A binder to this site on bacterial tRNA-specific adenosine deaminase faced a mixed chemical problem. The surface combined strands, helices and loops, with nonpolar side chains lying among glutamates and backbone groups that are costly to bury without a polar partner.

Target sequence: MIFSEEKINNYMDLALDEAKKAGERKEVPIGCIIVDNQTGEVISVGSNEREETQNAIKHAEIIAIEAACAKVGSWRLEHTSLFVTLEPCPMCAGAIINSRIEEVIFGASDPKAGSVGSINNLLAETRYNHQPEVLSGIKEQEAGDLLRNFFREIRRKK

Starting nanobody (VHH): QVQLVESGGGPVEAGGSLRLSCAASGRTSDIASMAWFRQAPGKEREFLSVLILRLGGTSIADSVKGRFTMSRDPAKITVYLQMNGLKPEDTAVYYCAARYDFNLSNIRSEEKYDDWGQGTQVTVSS

Predicted starting complex, target first:
């Protein structure tokens, strides 16, 4: 791991802030940030936009990766860390591999779609060209509560 | 300084499961991280997993991802290694270790861990 415990905790708080913004827009509250490993600067943010855009691939990670690539002017994110509030799905795990992201930190596990330790683990597959370092369970309770509260509120408004 | 006691090892058939436990006693409030390592006969000690106690986060070695899971007892300083889908190559002595440094650099390196358990033998037969 590149960052201290304090910095990891603070970066996950920033990802949680993006997740809360998505919830306010009636999106599933998932947030993501990408950090430059050399400077510690946040180079991009993303939050879920599937309902707003009616686009199945507008996950927090995809939005953050696209923005990071645009900012650095390259498809390569080799010296970055991705912080996301929910375990990446298969699509986002593939995007992480393709962009060469060095480290992945996530909050809550996703037993239904998670591909970084739940259903499978695409980031541990050595036959791919790239395997990021992974740290799971950071702010897990907060990330999980945010999701549980969001779906509880949707059910109440039927 | 703490005392670490592993338990839960033993013989198991290939494909089976075991749950290892490591109980910490002594000055446990100073522990930053707890980790599992293993050493097969004639091989170097291998990192398996680490749990960062204050944050609750875990990291797991690629060789055992998807099969092994690390967790803790929320009420005490006891960590677990759940091992599923065991293979003969998992046969080893499994060690619990404690680290006091809150800097996460080289968290996989055995020299960063100050206190070690005696180990528990896991033997996986075909």
């Amino acid at each position: 791991m590149i960052f201290s415990e304090e910095k990891i905790n603070n970066y996950m708080d920033l990802a949680l802030d993006e997740a809360k913004k998505a919830g306010e827009r009636k999106e599933v509250p998932i947030g993501c940030i990408i950090v430059d490993n050399q400077t510690g600067e946040v180079i991009s943010v993303g939050s879920n936009e599937r309902e707003e855009t009616q686009n199945a691939i507008k996950h927090a990670e995809i939005i953050a990766i696209e923005a990071a690539c645009a900012k650095v002017g390259s498809w390569r994110l080799e010296h970055t860390s991705l912080f996301v509030t929910l375990e990446p799905c298969p699509m986002c795990a593939g995007a992480i591999i393709n962009s060469r992201i060095e480290e992945v930190i996530f909050g809550a596990s996703d037993p239904k779609a998670g591909s970084v330790g739940s259903i499978n683990n695409l980031l541990a597959e050595t036959r791919y060209n790239h395997q990021p370092e992974v740290l799971s369970g950071i702010k897990e309770q907060e990330a999980g509560d945010l999701l549980r509260n969001f779906f509880r509120e949707i059910r109440r408004k039927k | 300084q703490v005392q670490l006691v592993e338990s839960g090892g033993g013989p198991v058939e290939a494909g089976g499961s075991l749950r290892l436990s490591c109980a910490a006693s002594g000055r446990t409030s100073d522990i930053a991280s707890m980790a599992w390592f293993r050493q097969a006969p004639g091989k170097e000690r291998e990192f398996l997993s680490v749990l960062i106690l204050r944050l609750g986060g875990t990291s797991i070695a690629d060789s055992v991802k998807g099969r092994f899971t690390m967790s803790r007892d929320p009420a005490k300083i006891t960590v677990y290694l759940q091992m599923n889908g065991l293979k003969p190559e998992d046969t080893a002595v499994y060690y619990c270790a404690a680290r006091y440094d809150f800097n996460l650099s080289n968290i996989r390196s055995e020299e960063k861990y100050d206190d070690w358990g005696q180990g528990t033998q896991v033997t996986v037969s075909s």

All structures and binding outcomes here came from computation, not experiment. Residues are numbered sequentially along each chain, not by an antibody scheme. Each step altered the best design so far, called the reference, and swaps were carried forward only where stated.

## Step 1: Position 54

Tyrosine went in place of Arg54, a CDR2 residue that grazed target Glu5. The predicted effect on binding was a loss. No reliable pose emerged, though removing a positive charge near the glutamate may have mattered.

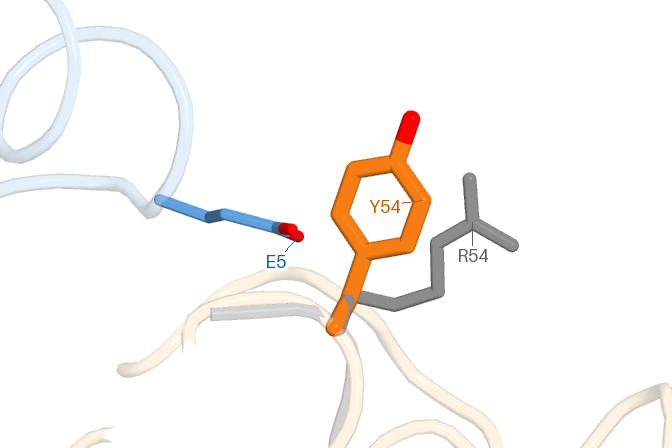
Tyrosine (new, orange) in place of Arg54 (old, gray), with target Glu5 (blue). Only one of the repeated predictions is pictured each time, with dashes for its possible hydrogen bonds; the text goes by what most predictions agree on, which may be fewer bonds.

## Step 2: Positions 57 and 104

Leucine went in place of Gly57 in CDR2, which skimmed target Leu135 through Ile138, and phenylalanine in place of Leu104 in CDR3, which rested against target Met1 and Glu5. Following these swaps, the complex showed impaired predicted binding. The binder could not be placed with confidence; either larger side chain might have crowded the interface.

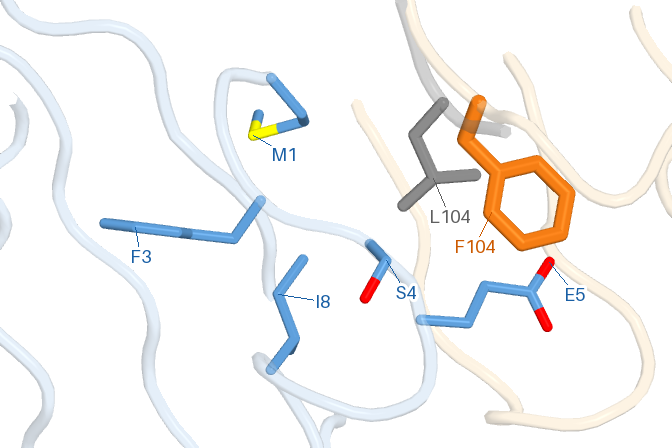
Phenylalanine in place of Leu104, overlaid on the earlier pose, with target Met1, Phe3, Glu5 and Ile8.

## Step 3: Position 102

Glycine went in place of Phe102, a CDR3 residue lying against target Glu5. With this swap, computed binding came out weaker than for the reference. The pose was uncertain, perhaps because glycine both removed a packing surface and loosened the loop.

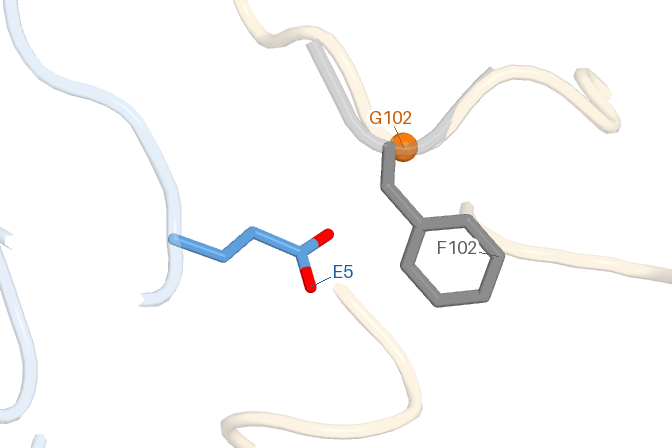
Glycine in place of Phe102, with target Glu5.

## Step 4: Position 52

Leucine in place of Ile52, a CDR2 residue contacting target Glu5 and Leu135, was examined next. Predicted binding was enhanced, and the variant became the reference. Leucine touched the same partners, so moving the branch farther from the backbone probably refined the fit.

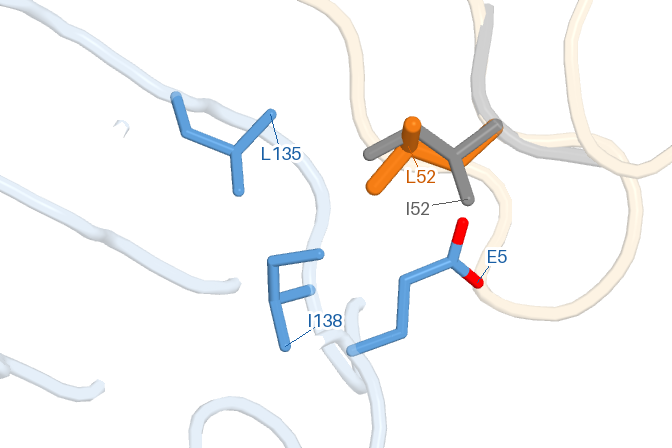
Leucine in place of Ile52, with target Glu5, Leu135 and Ile138.

## Step 5: Positions 52 and 59

Asparagine went in place of Leu52, which touched target Glu5 and Leu135, and glycine in place of Ser59 in CDR2, which hydrogen-bonded to the backbone of target Val134. Introduced together, they greatly impaired modelled binding. No dependable pose remained; lost nonpolar packing, a lost hydrogen bond or both could have been responsible.

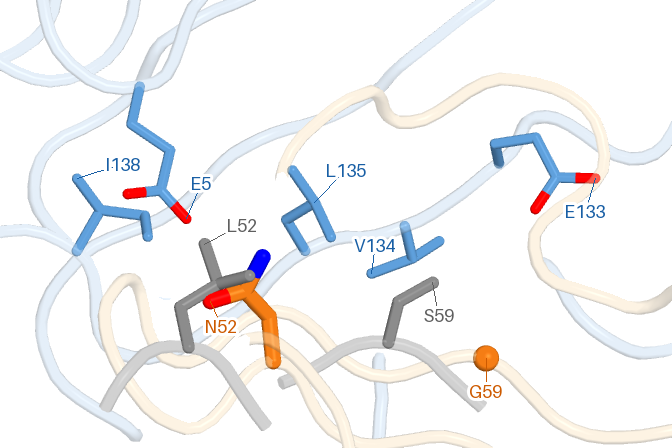
Asparagine in place of Leu52 and glycine in place of Ser59, with target Glu5, Val134 and Leu135.

## Step 6: Position 57

Phenylalanine went in place of Gly57, which lay lightly along target Leu135 through Ile138. Against the reference, the variant ranked far lower for predicted binding. It had no convincing pose, suggesting too little room for a ring there.

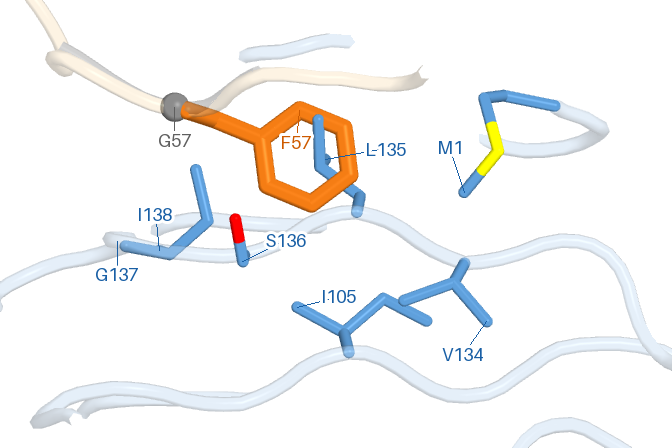
Phenylalanine in place of Gly57, overlaid on the earlier pose, with target residues including Val134 through Ile138.

## Step 7: Position 57

Serine went in place of Gly57, beside the same target stretch. The computed verdict on binding was a large loss. Even this small side chain left the pose unresolved, implying either very tight spacing or a backbone conformation that favored glycine.

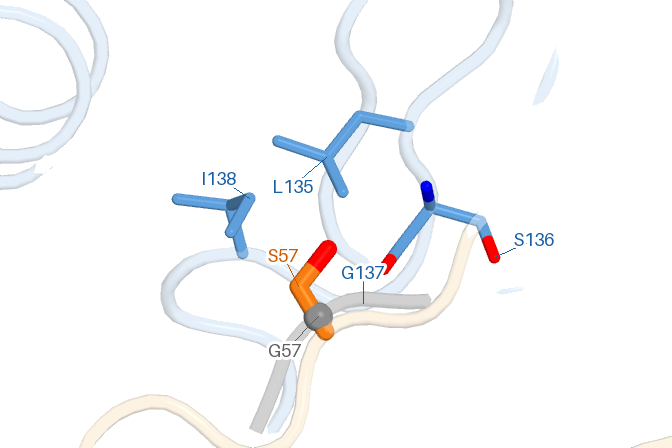
Serine in place of Gly57, overlaid on the earlier pose, with target Leu135 through Ile138.

## Step 8: Position 58

Lysine went in place of Thr58, a CDR2 residue hydrogen-bonded to target Ser136 through both backbone and side chain. Following the swap, predicted binding was essentially unchanged, and threonine stayed. Only the backbone bond survived, so the hydroxyl apparently contributed little.

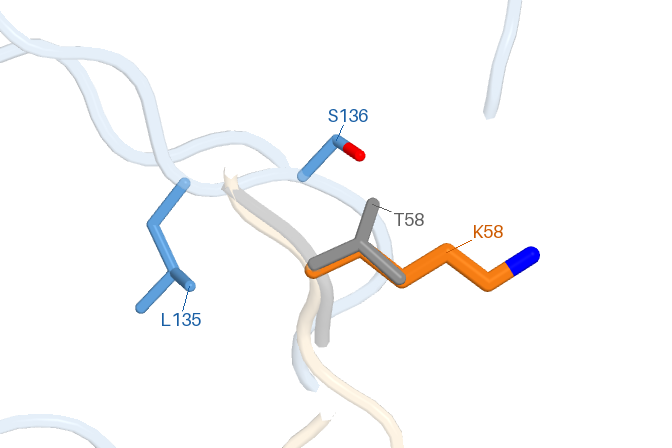
Lysine in place of Thr58, with target Leu135 and Ser136.

## Step 9: Position 52

Valine went in place of Leu52, which sat against target Glu5 and Leu135. With valine, modelled binding came out weaker than for the reference. No trustworthy pose was found, but the shorter side chain may have reached those partners poorly.

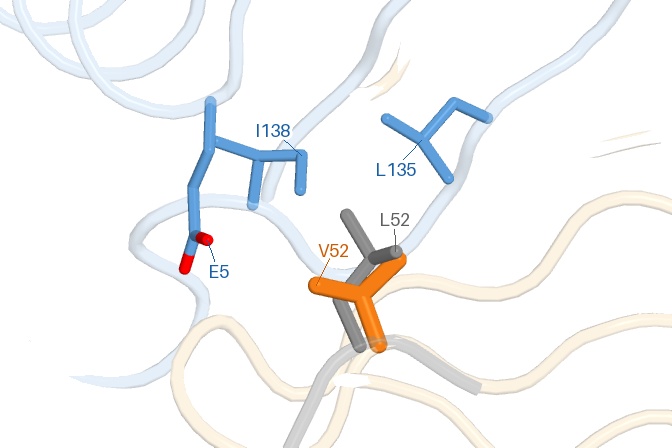
Valine in place of Leu52, with target Glu5, Leu135 and Ile138.

## Step 10: Position 58

This step examined tryptophan in place of Thr58, the hydrogen-bonding partner of target Ser136. Predicted binding was enhanced, and the swap was kept. Tryptophan preserved the backbone bond and lay against target Ser136, Gly137 and Glu140, while binder Leu104 gained contact with target Ile8. The broad ring probably covered surface that threonine and lysine had left open.

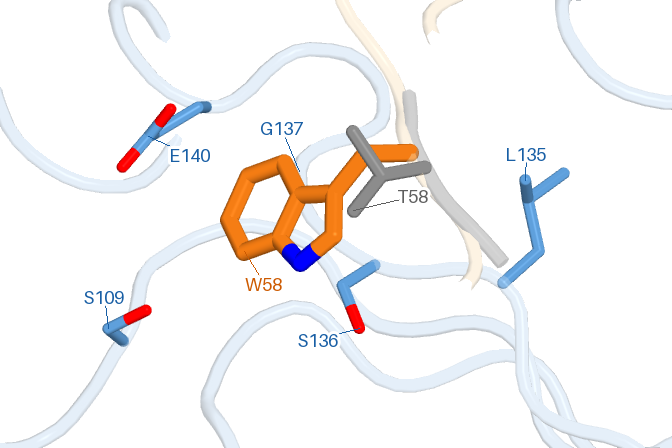
Tryptophan in place of Thr58, with target Ser136, Gly137 and Glu140.

## Step 11: Position 57

Leucine went in place of Gly57, which still brushed target Leu135 through Ile138. Introduced alone, it severely impaired computed binding. The lack of a reliable pose again suggested a need for glycine's small size or conformational freedom.

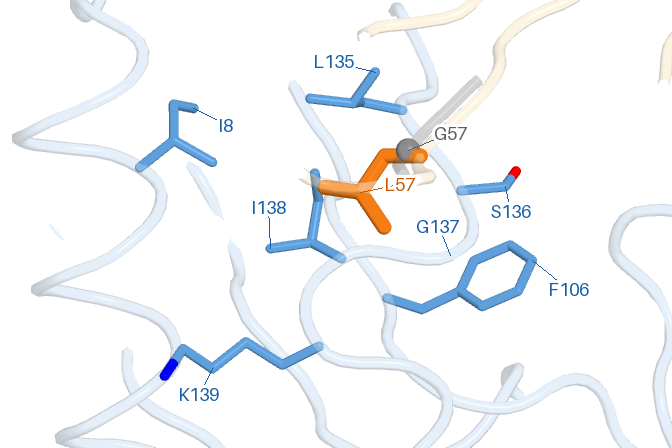
Leucine in place of Gly57, overlaid on the earlier pose, with target residues including Leu135 through Lys139.

## Step 12: Position 52

Tryptophan went in place of Leu52, the neighbor of target Glu5 and Leu135. Compared with the reference, this variant ranked far lower for predicted binding. Its placement was uncertain; the ring was probably too bulky for a space that suited leucine.

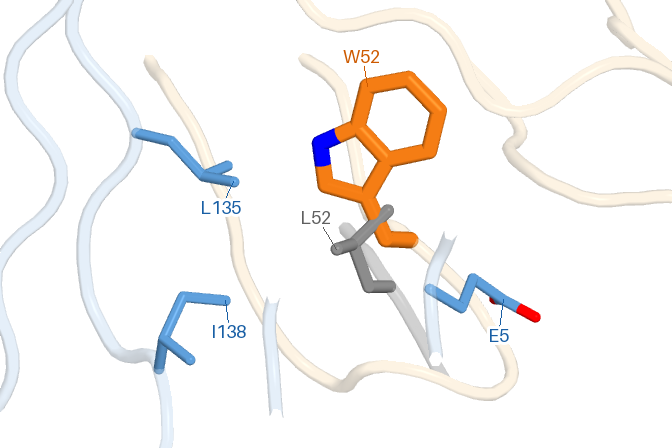
Tryptophan in place of Leu52, with target Glu5, Leu135 and Ile138.

## Step 13: Positions 55 and 57

Histidine went in place of Leu55 in CDR2, which contacted target Glu5, Asn9 and Ile138, and glutamine in place of Gly57, alongside target Leu135 through Ile138. The binding prediction was a loss. The binder adopted a different pose, in which its His55 shared a backbone hydrogen bond with target Met1, touched Met1 and Leu135, and hydrogen-bonded to Glu103. Binder Gln57 only grazed target Met1. Either swap may have disfavored the earlier arrangement.

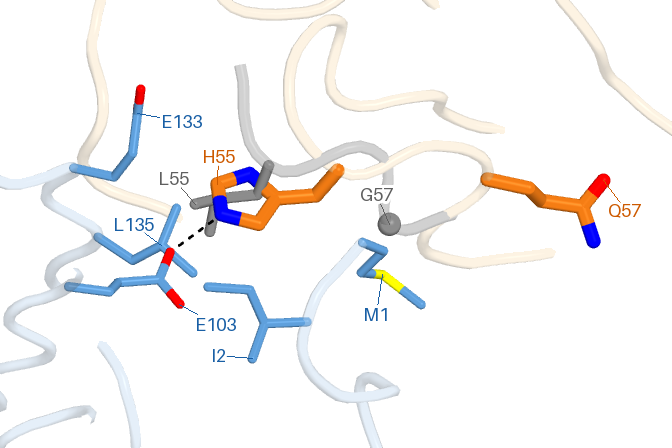
Histidine in place of Leu55 and glutamine in place of Gly57, with the old binder overlaid on the new pose near target Met1, Glu103 and Leu135.

## Step 14: Position 54

Histidine went in place of Arg54, which made glancing contact with target Glu5. Afterward, the complex showed about the same modelled binding, and arginine stayed. Histidine held no lasting target contact, so charge loss alone seemed insufficient to explain the earlier tyrosine result.

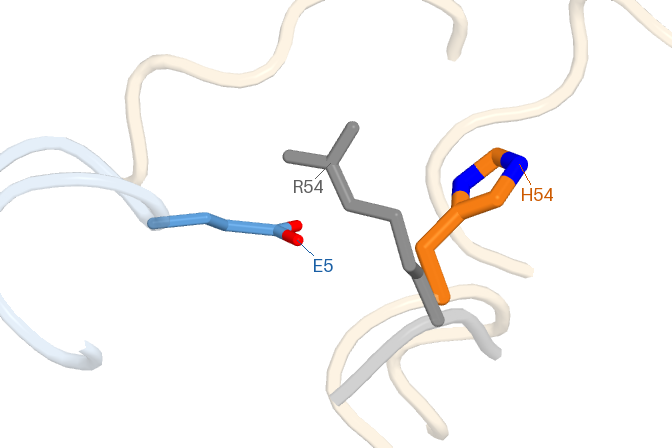
Histidine in place of Arg54, with target Glu5.

## Step 15: Positions 59, 99 and 105

Methionine went in place of Ser59, which hydrogen-bonded to the backbone of target Val134. In CDR3, threonine went in place of Arg99, salt-bridged to target Glu5, and arginine in place of Ser105, which brushed target Met1 and Ile2. With these swaps, predicted binding came out far stronger, giving a new reference.

Binder Met59 lay against target Met1, Glu133 and Leu135, and binder Arg105 shared a backbone hydrogen bond with target Met1. Binder Thr99 had no persistent target partner. The binder also lost Phe102's backbone bond to target Glu5 and Leu104's contact with target Ile8. The new interactions plausibly outweighed the losses, but no single swap could be credited.

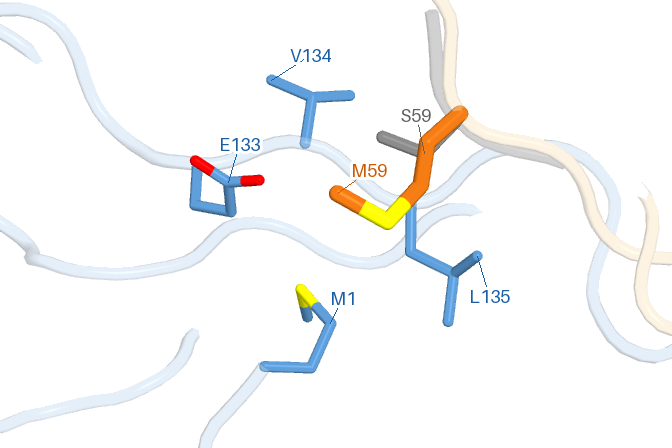
Methionine in place of Ser59, with target Met1, Glu133, Val134 and Leu135.

## Step 16: Positions 99 and 107

Arginine in place of Thr99 was examined together with valine in place of Ile107; neither old CDR3 residue consistently touched the target. Computed binding was enhanced, and both swaps were kept.

Neither new residue held a target contact, so direct interactions did not explain the gain. Elsewhere, binder Phe102 gained target Ile8 and Leu135, and binder Asn103 gained target Phe3. Binder Met59 lost target Met1 and Glu133, and framework Lys65 lost target Asn121. CDR3 may have settled differently.

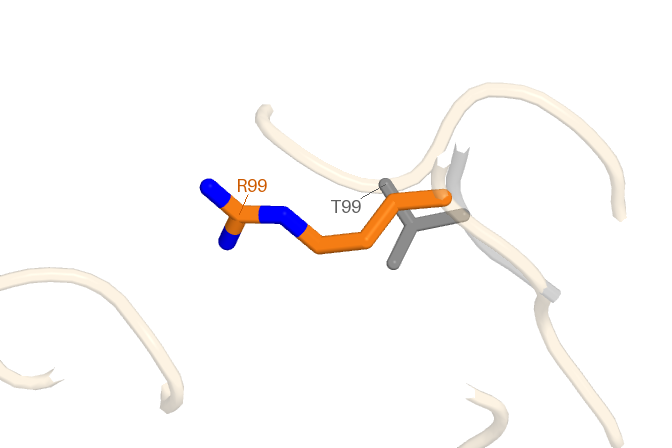
Arginine in place of Thr99, with no target residue near enough to draw.

## Step 17: Positions 57 and 103

Serine went in place of both Gly57, which skirted target Leu135 through Ile138, and Asn103, which met target Phe3. Introduced into this binder, the pair greatly impaired predicted binding. No credible pose resulted. Serine at 57 had been damaging alone and may have sufficed, leaving the other swap's effect unknown.

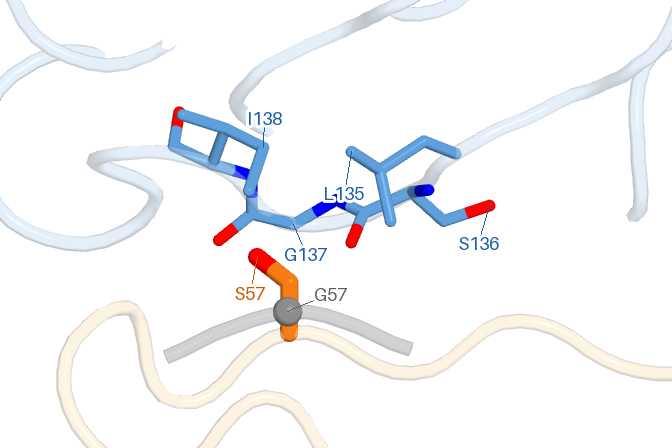
Serine in place of Gly57, overlaid on the earlier pose, with target Leu135 through Ile138.

## Step 18: Positions 56 and 59

Serine went in place of Gly56 in CDR2, which grazed target Gly137 and Ile138, and histidine in place of Met59, which rested on target Val134 and Leu135. Set against the reference, the variant ranked far lower for modelled binding.

Binder Ser56 hydrogen-bonded to the target backbone at Gly137 and Lys139, and binder His59 at Val134. The binder's Arg54, Trp58 and Asn103 gained interactions with target Glu5, Glu140 and Ile2, respectively, but its Leu55 lost target Ile8 and Asn9, and its Asn103 lost target Phe3. The added hydrogen bonds probably did not repay the lost packing, though the two swaps could not be separated.

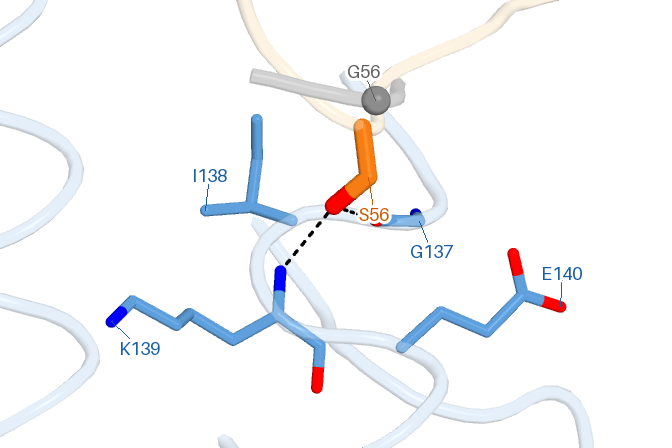
Serine in place of Gly56, with target Gly137 through Glu140.

## What the predictions favored

The best design came from step 16, with a confidently modelled interface and far better predicted binding than the start. It carried Leu52, Trp58, Met59, Arg105 and Val107, with the original Arg99 restored.

Final sequence: QVQLVESGGGPVEAGGSLRLSCAASGRTSDIASMAWFRQAPGKEREFLSVLLLRLGGWMIADSVKGRFTMSRDPAKITVYLQMNGLKPEDTAVYYCAARYDFNLRNVRSEEKYDDWGQGTQVTVSS

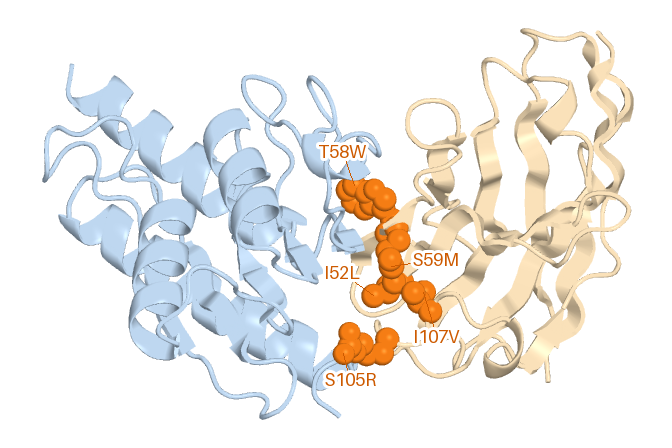
The final complex, with the target pale blue, the binder pale orange and side chains differing from the start as orange spheres.

The predictions favored a CDR2 fitted closely along target Val134 through Ile138. That meant leucine at 52 against target Leu135, glycine at 57, and a broad aromatic at 58 that kept the backbone bond to target Ser136. Nonpolar Leu55 and Met59 completed this face of the binder, although neither was varied alone.

In CDR3, the favored design set aromatic Phe102 against target Glu5, Ile8 and Leu135, and Asn103 through Arg105 against target Phe3, with Leu104 supplying a backbone bond. Arginines met the acidic groups: binder Arg54 paired with target Glu5, binder Arg105 with target Glu102 and Glu103, and binder Arg108 with target Glu133. The need for those salt bridges was not established.

On the binder, the predictions argued against every replacement tried at 57, shorter or much bulkier residues at 52, tyrosine at 54, glycine at 102, and combinations that traded nonpolar CDR2 packing for polar groups.